The target is ribosomal RNA large subunit methyltransferase H from Rhodospirillales, and the binder is a 73-residue minibinder.

Target sequence: MNFNIIAVGRMKPGPLKNIWDEYQKRLWWRVTIKEVAEKNDFGKNEMRKREAKLLRANIAQGFPVIAMDQRGQTFTSEKFSDCINDFQSNGYNHLNFLIGGSNGLEKTILESCQLTLSMGLMTWPHMLARIMLIEQIYRSQCILNNHPYHK

Starting binder sequence: SSSLVDEIAEELKNAKDPEAAVRLLFELMRKYQAGEISKEELLKLFAAAVEKFGNEEFEEAYEEAKENLAKAS

In silico complex, binder last:
Amino acid sequence: MNFNIIAVGRMKPGPLKNIWDEYQKRLWWRVTIKEVAEKNDFGKNEMRKREAKLLRANIAQGFPVIAMDQRGQTFTSEKFSDCINDFQSNGYNHLNFLIGGSNGLEKTILESCQLTLSMGLMTWPHMLARIMLIEQIYRSQCILNNHPYHK
Amino acid sequence: SSSLVDEIAEELKNAKDPEAAVRLLFELMRKYQAGEISKEELLKLFAAAVEKFGNEEFEEAYEEAKENLAKAS
Repeated sequence: MNFNIIAVGRMKPGPLKNIWDEYQKRLWWRVTIKEVAEKNDFGKNEMRKREAKLLRANIAQGFPVIAMDQRGQTFTSEKFSDCINDFQSNGYNHLNFLIGGSNGLEKTILESCQLTLSMGLMTWPHMLARIMLIEQIYRSQCILNNHPYHK
Repeated sequence: SSSLVDEIAEELKNAKDPEAAVRLLFELMRKYQAGEISKEELLKLFAAAVEKFGNEEFEEAYEEAKENLAKAS
């Protein structure tokens, strides 16, 4: 399974980047991240619209798109791993994940996604949300490899 | 809840590096999502991590968390 993460904002060298790199090393699934950023400053609604255009431009066509947004469903790690397994069983070998910046995701991009997932009751800082996502992908790899024989 | 906050505060005080502190923050965020700690307790410990390690990355994440929690109903 290949994961195409498209995220608003550029992560600086530092502790979060180091943790990201550690998960990258532990994963045998391929995970890539494309960072996008609007260079000009606009109002919040316009920023969301411009960021959505940048996100859309980097989606791998023909594959499912999953948005990470507080307005979405909350999954346990087991349900998240089942979701990945279900997409794979339906013949998809790539998944797109969208992570907004501090302005959040524009509503119409959510409506075009196959699934919207929440990390909980609050919108996490957008740089932490990326680490939460790659950790959940790693947990799913662990769960799917350690499934009981008779499921 | 105050004893849970005190335990995690002690672990954060003893954290050897920023990566350990980030992992503790993830535990706090999970406990907040589960209703085990308040948003005030979460922010207190987040601020402690910023104070201890004092880097721009944690400061930005802390300010964003404050804004996001202020918008939550």

Every structure and every effect on binding described here is computed by a prediction model; none was measured in a laboratory.

## Design 1: M29R

Met29 sits on the binder's helix 2, where its flexible, greasy side chain rests against the target's Trp124. The substitution puts a long, positively charged arginine there.

Predicted affinity is far lower, so the starting design remains the incumbent. The model finds no clear placement for Arg29. A likely reason is that a charged group is a poor partner for the nonpolar surface that methionine covered.

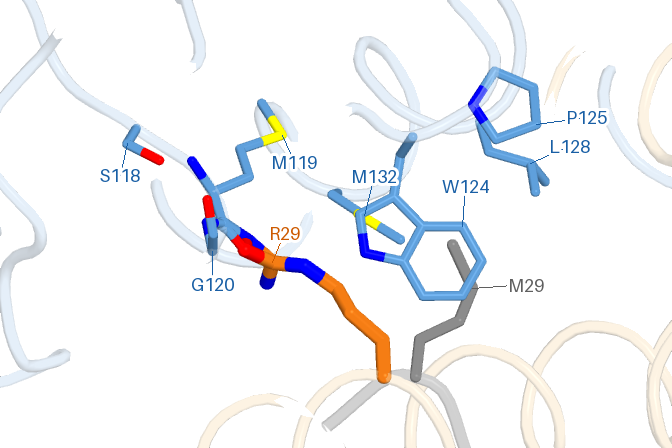
Close-up of M29R, with the old side chain gray, the new one orange and the target's residues, including Trp124, Pro125 and Leu128, in blue. These views use one predicted model apiece and draw its polar contacts as dashes; the text counts only contacts that most of the models share.

## Design 2: E64M

Glu64, on helix 4, touches the target's Ser102, Pro125 and His126. Its side chain also hydrogen-bonds to His126, both to the backbone and to the side chain. Methionine is similar in length but carries no charge.

This design comes out far behind in the prediction, and the incumbent stands. Met64 has no reliable modelled position. The probable cost is the hydrogen bonding, which methionine cannot replace.

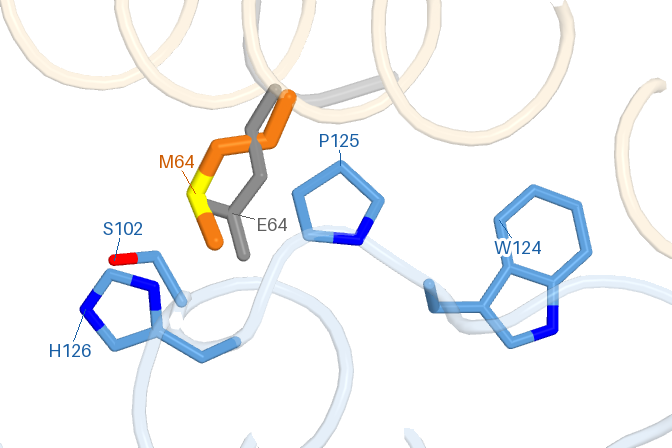
Close-up of E64M, laid onto the earlier design's pose, near the target's Ser102, Pro125 and His126.

## Design 3: E19N, L42A, E56Q, E57D

Four substitutions arrive together. On helix 2, Glu19 lies against the target's Ile19. On helix 3, Leu42 covers part of Trp124. On helix 4, Glu56 forms a salt bridge with Lys12, and Glu57 leans on Leu16.

The set scores below the incumbent in the prediction and is dropped. Asn19 and Asp57 keep their predecessors' contacts, but Ala42 has no lasting contact and Gln56 only grazes Lys12. Lost greasy surface and lost charge pairing may both contribute; this design cannot separate them.

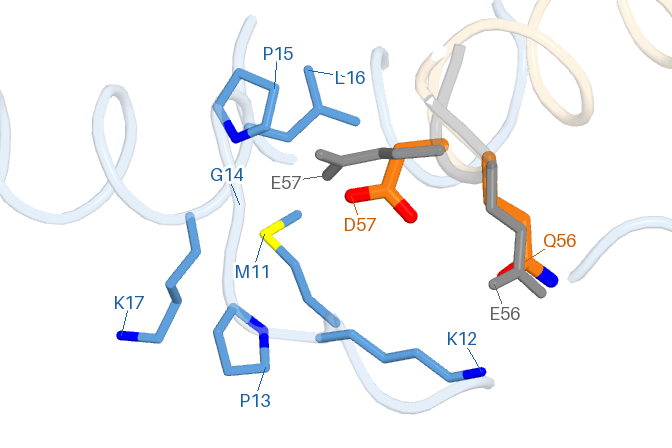
Close-up of E57D and E56Q, near the target's Lys12, Pro15 and Leu16.

## Design 4: P18Q, E19N, R23K, N68D

Pro18 begins the helix 2 contact surface by resting on the target's Pro15, and Glu19 touches Ile19. Arg23 lies near Arg26, a pairing of like charges. On helix 4, Asn68 touches Thr123 and its side chain hydrogen-bonds to that residue's backbone.

Predicted affinity falls far below the incumbent's, and none of the four is kept. None of the new side chains is placed with confidence, so the contacts do not show which substitution is responsible.

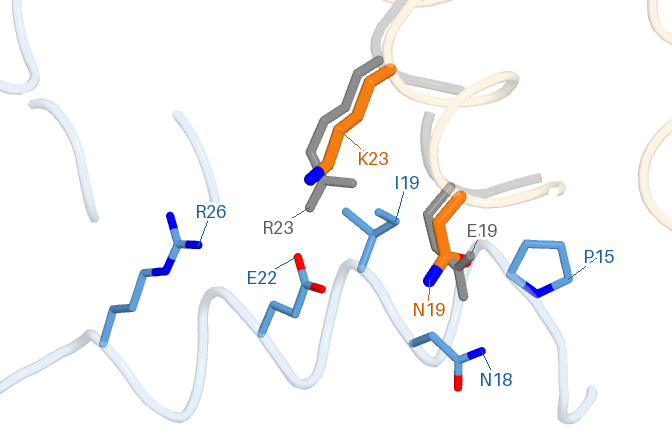
Close-up of E19N and R23K, near the target's Ile19, Glu22 and Arg26.

## Design 5: F46Y, E64K, A65F, N68V

Phe46, on helix 3, lies against the target's Leu128. The other three positions are on helix 4: Glu64 with its His126 hydrogen bonds, small Ala65 against Pro125, and Asn68 with its hydrogen bond at Thr123.

The prediction puts this design far behind, leaving the incumbent unchanged. All four new side chains lack a dependable position. Reversing the charge at 64 and removing the polar group at 68 could each hurt, but the blame cannot be divided.

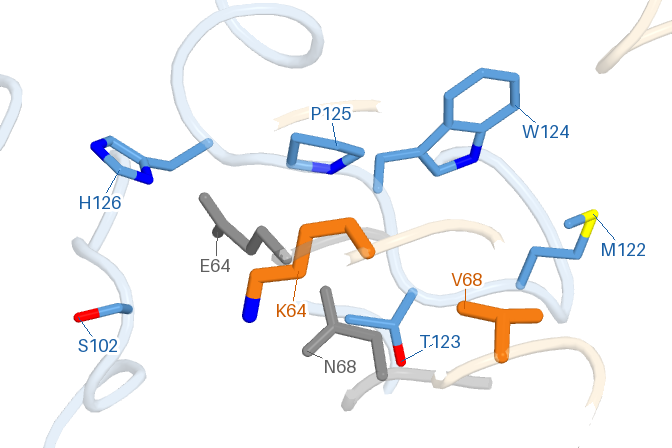
Close-up of E64K and N68V, near the target's Ser102, Thr123 and His126.

## Design 6: Y32A

Tyr32, on helix 2, lays its aromatic ring against the target's Met122. Alanine removes nearly all of that side chain.

Predicted affinity is essentially unchanged, and the incumbent is retained. Ala32 makes only marginal contact with Leu121 and Met122, and Ala61 loses Pro125. Elsewhere, Arg23 pairs with Glu22, Glu67 pairs with Lys44, and Leu42 reaches Met122. These gains may offset the lost aromatic surface.

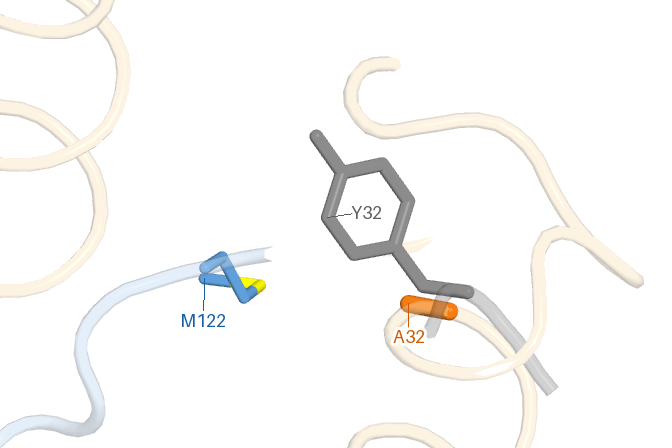
Close-up of Y32A, near the target's Met122.

## Design 7: N55S, E64A, N68G, L69M

Asn55, in the loop before helix 4, lies at the edge of the target's Pro15. On helix 4, Glu64 and Asn68 supply their hydrogen bonds at His126 and Thr123, while Leu69 covers Met122.

This design scores far below the incumbent in the prediction and is set aside. The model gives no trustworthy position for any of the four replacements. Alanine and glycine cannot supply the side-chain hydrogen bonds of Glu64 and Asn68, a plausible cause, though the other two substitutions remain entangled with them.

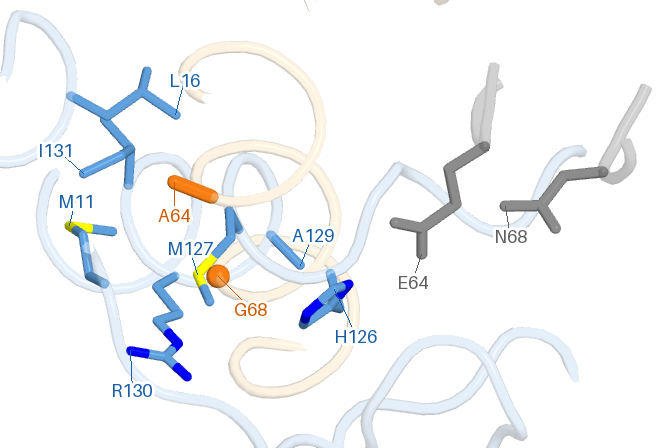
Close-up of E64A and N68G, laid onto the earlier design's pose, near the target's Leu16, His126 and Met127.

## Design 8: E57D

Here the substitution at 57 from Design 3 is tried alone. In the incumbent, Glu57 leans on the target's Leu16. Aspartate keeps the negative charge on a shorter side chain.

The design comes out ahead in the prediction and becomes the new incumbent, so Asp57 is carried forward. Its side chain now touches Lys12 and hydrogen-bonds to that residue's backbone, while Asn55 gains a hydrogen bond to the backbone of Pro13. The shorter acid probably suits this polar edge better.

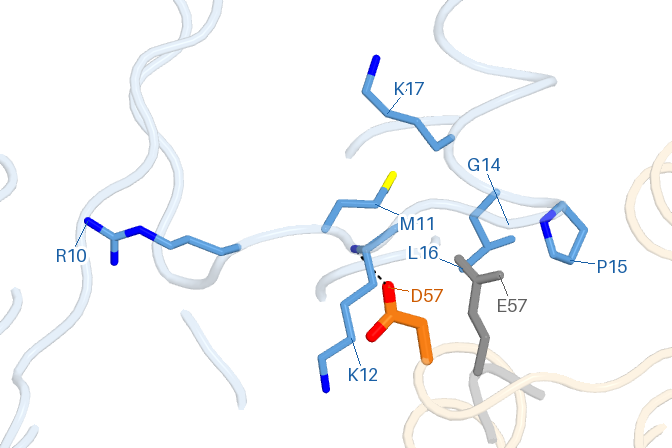
Close-up of E57D, near the target's Lys12, Pro15 and Leu16.

## Design 9: L42I

In the new incumbent, Leu42 on helix 3 makes only slight contact with the target's Met122. Isoleucine is equally greasy but branches closer to the backbone.

Predicted affinity is lower, and Leu42 stays. Ile42 has no lasting contact with the target, and Asn55 loses its hydrogen bond at Pro13. The changed side-chain shape may be to blame, although the contact it costs was small.

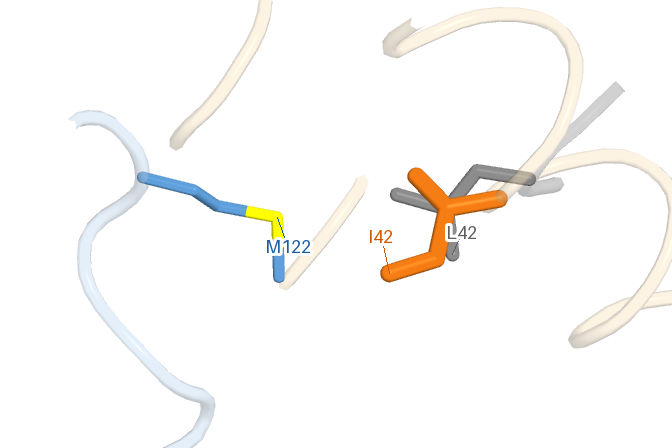
Close-up of L42I, near the target's Met122.

## Design 10: L42M, F58A, A61F, A65I

Leu42 and Phe58 both make light contact, with the target's Met122 and Pro15 respectively. Ala61 lies against Pro125 and Leu128, and Ala65 against Pro125. This set shrinks position 58 and enlarges 61 and 65, all on helix 4.

It falls far behind in the prediction, and the incumbent holds. No new side chain has a convincing modelled position. Crowding from the bulky phenylalanine at 61 is one possibility, but the set does not isolate it.

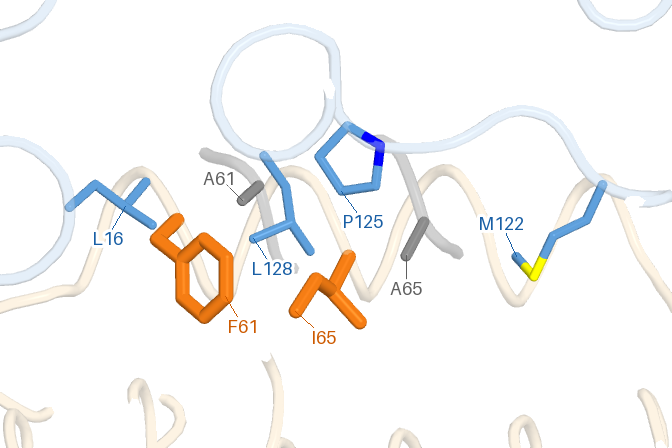
Close-up of A61F and A65I, near the target's Leu16, Pro125 and Leu128.

## Design 11: F26M

Phe26, on helix 2, is surrounded by nonpolar parts of the target: Trp124, Leu128, Ile131 and Met132. Methionine is also greasy, but slimmer and more flexible.

The prediction places this design ahead, and Met26 joins Asp57 in the new incumbent. Met26 keeps all four contacts. Glu19 and Val22 now reach Pro15, and Arg23 reaches Ile19, though the hydrogen bonds from Asn55 and Asp57 to the target's backbone disappear. Methionine's flexibility may let helix 2 settle more closely.

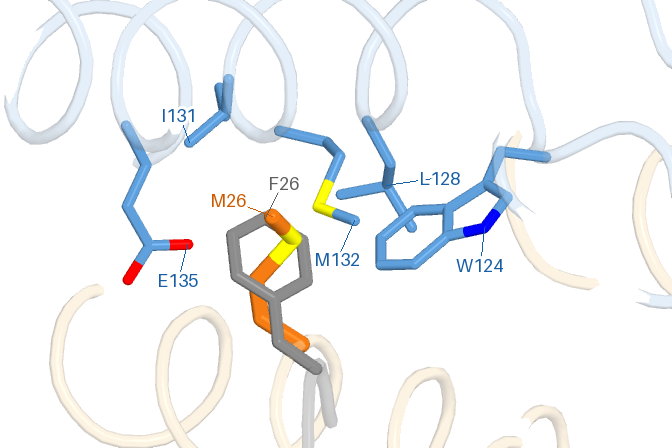
Close-up of F26M, near the target's Trp124, Leu128, Ile131 and Met132.

## Design 12: P18Y

Pro18 rests on the target's Pro15 near the start of helix 2. Tyrosine offers a much larger, aromatic side chain.

Predicted affinity is far lower, so Pro18 is retained. Tyr18 still touches Pro15, but its neighbours suffer: Val22 loses Pro15, Arg23 loses its salt bridge with Glu22, and Met26 loses Leu128. The extra bulk probably disturbs how helix 2 sits.

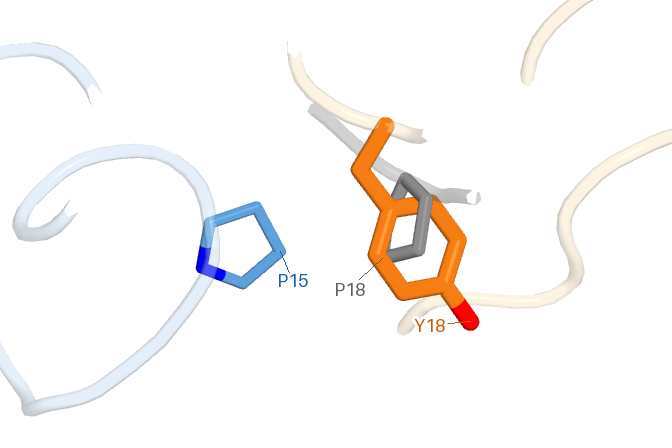
Close-up of P18Y, near the target's Pro15.

## Design 13: E19N, R30K, Q33N, A61L

Glu19 now touches the target's Pro15, Asn18 and Ile19 and hydrogen-bonds to Asn18. Arg30 covers Trp124 and pairs with Glu135, despite having Arg139 nearby. Gln33 touches Gly120 and hydrogen-bonds to the backbone of Leu121. Ala61 lies on Pro125.

The combination is level with the incumbent in the prediction and is not adopted. Asn19 keeps the Asn18 hydrogen bond, Lys30 keeps the salt bridge, Asn33 hydrogen-bonds to more of the backbone, and Leu61 adds Leu16. Against this, Phe46 loses Leu128 and Glu67 loses Lys44, so gains and losses may cancel.

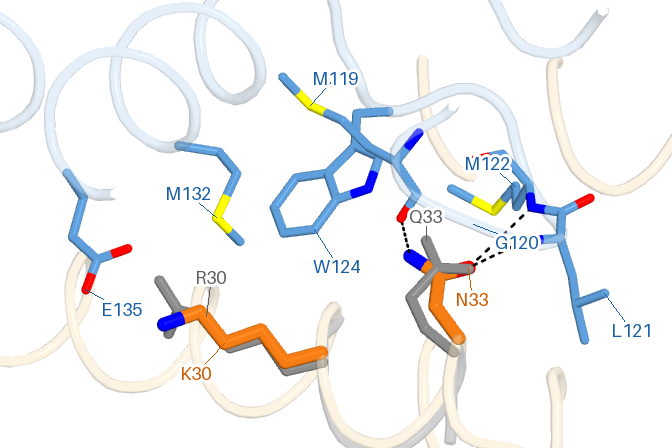
Close-up of Q33N and R30K, near the target's Gly120, Leu121, Trp124 and Glu135.

## Design 14: F46I

Phe46, on helix 3, places its ring against the target's Leu128. Isoleucine is greasy too, but smaller and not aromatic.

This design scores below the incumbent in the prediction, and Phe46 stays. Ile46 makes no lasting contact. Met26 also loses Trp124 and Leu128, and Arg30 loses Trp124. The smaller side chain probably leaves part of this nonpolar surface uncovered.

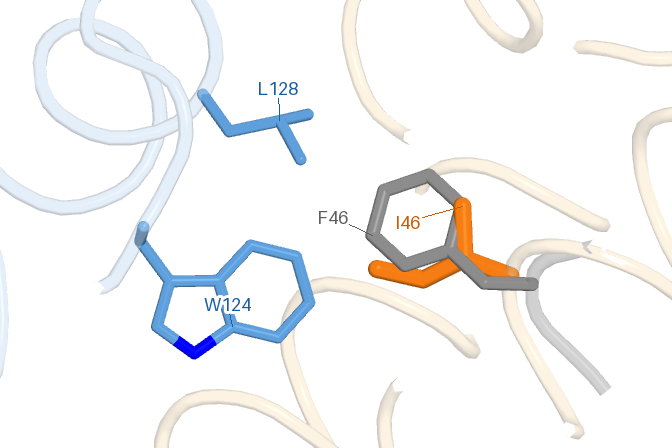
Close-up of F46I, near the target's Trp124 and Leu128.

## Design 15: E64L

Glu64 still touches the target's Ser102, Pro125 and His126, with both hydrogen bonds to His126 in place. Leucine tests a compact greasy side chain there.

The prediction puts it far behind, and the incumbent keeps Glu64. Leu64 retains only Pro125, and Met26 loses Trp124 and Leu128. As with methionine in Design 2, a nonpolar side chain cannot supply the missing hydrogen bonds.

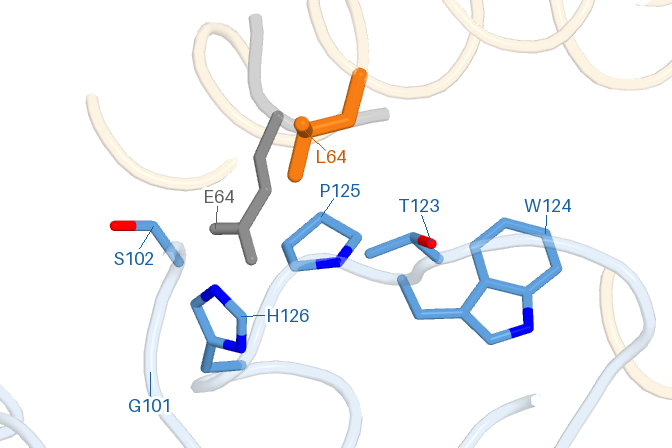
Close-up of E64L, near the target's Ser102, Pro125 and His126.

## Design 16: E67M

Glu67, on helix 4, forms a salt bridge with the target's Lys44. Methionine removes the charge.

Predicted affinity barely moves, and the incumbent is unchanged. Met67 has no lasting contact, and Asp57 loses a salt bridge with Lys12. These charge pairs may contribute little to the predicted binding.

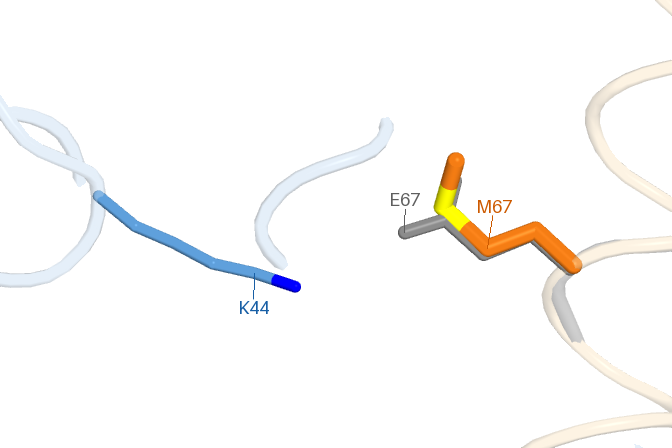
Close-up of E67M, near the target's Lys44.

## Design 17: E19N, E59I, A61L, A65L

Glu19 touches the target's Pro15, Asn18 and Ile19, with a hydrogen bond to Asn18. On helix 4, Glu59 has no lasting contact, while Ala61 and Ala65 both lie on Pro125. The set removes two negative charges and enlarges two small greasy positions.

It comes out ahead in the prediction, and all four substitutions enter the new incumbent. Leu61 now covers Leu16, Pro125 and Leu128, Leu65 keeps Pro125, and Asn19 keeps its hydrogen bond. Ile59 still touches nothing. Added nonpolar surface at 61 and 65 is the likeliest help, though the four are not separated.

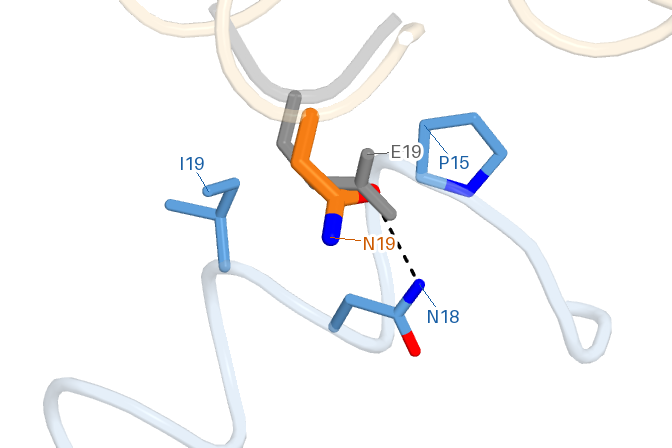
Close-up of E19N, near the target's Pro15, Asn18 and Ile19.

## Design 18: L61H

The newly introduced Leu61 rests on the target's Leu16, Pro125 and Leu128. Histidine is similar in size, but more polar.

Predicted affinity drops far below the incumbent's, and Leu61 is kept. His61 touches Leu16, Pro125 and Met127 but not Leu128, and Asp57 loses its contacts with Leu16. A polar ring is probably a poor match for this greasy patch.

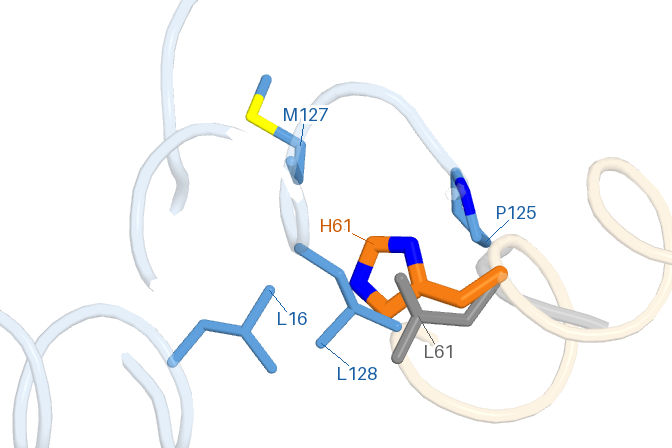
Close-up of L61H, near the target's Leu16, Pro125, Met127 and Leu128.

## Design 19: K39P

Lys39, on helix 3, has no lasting contact with the target. Proline removes its charge and restricts the backbone.

The two designs are level in the prediction, and Lys39 stays. Pro39 makes no lasting contact either, which fits the lack of effect.

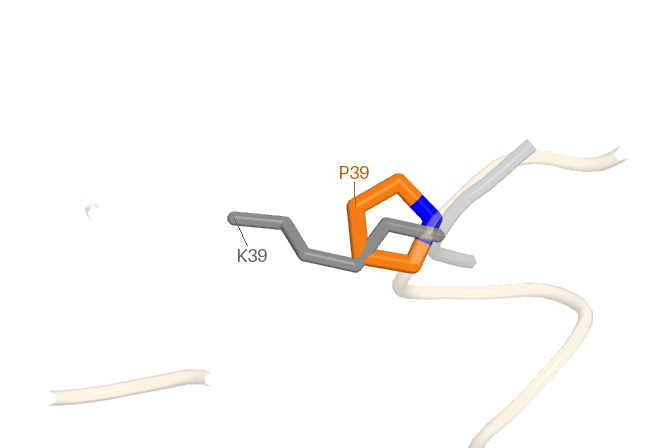
Close-up of K39P, where no target residue lies close enough to be drawn.

## The final design

The overall best is the incumbent from Design 17, which carries E19N, F26M, E57D, E59I, A61L and A65L. Its predicted affinity is far higher than the starting design's.

Final binder sequence: SSSLVDEIAEELKNAKDPNAAVRLLMELMRKYQAGEISKEELLKLFAAAVEKFGNEDFIELYEELKENLAKAS

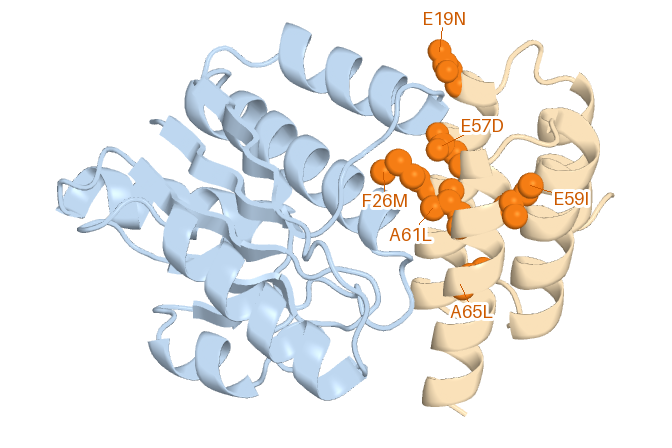
The whole final complex, with the target pale blue, the binder pale orange and the side chains that differ from the start shown as orange spheres.

## What this target wants from a binder

The predictions favor a mostly greasy face on helices 2 and 4, completed by Phe46 from helix 3. On helix 2, Pro18, Val22, Met26 and Met29 cover a stretch of the target running from Pro15 to Trp124 and Met132. Keep position 18 compact, since tyrosine does badly there, and keep charge away from 29. At 26, slim methionine is favored over phenylalanine. At 46, the aromatic ring is favored over isoleucine.

On helix 4, leucine suits position 61, where histidine costs a great deal. Leu65 arrived in the same successful set, so its own share is unknown.

Polar side chains matter at specific points. Glu64 is the clearest: methionine and leucine each fail there alone, and lysine and alanine appear only in sets that fall far behind. Aspartate is favored over glutamate at 57. Asn68 hydrogen-bonds to the target's backbone and is worth keeping, although it was only ever changed alongside other residues.

Not every contact carries weight. Losing the ring of Tyr32 or the charge of Glu67 changes little in the predictions, so such positions look freer to vary than the greasy core or Glu64.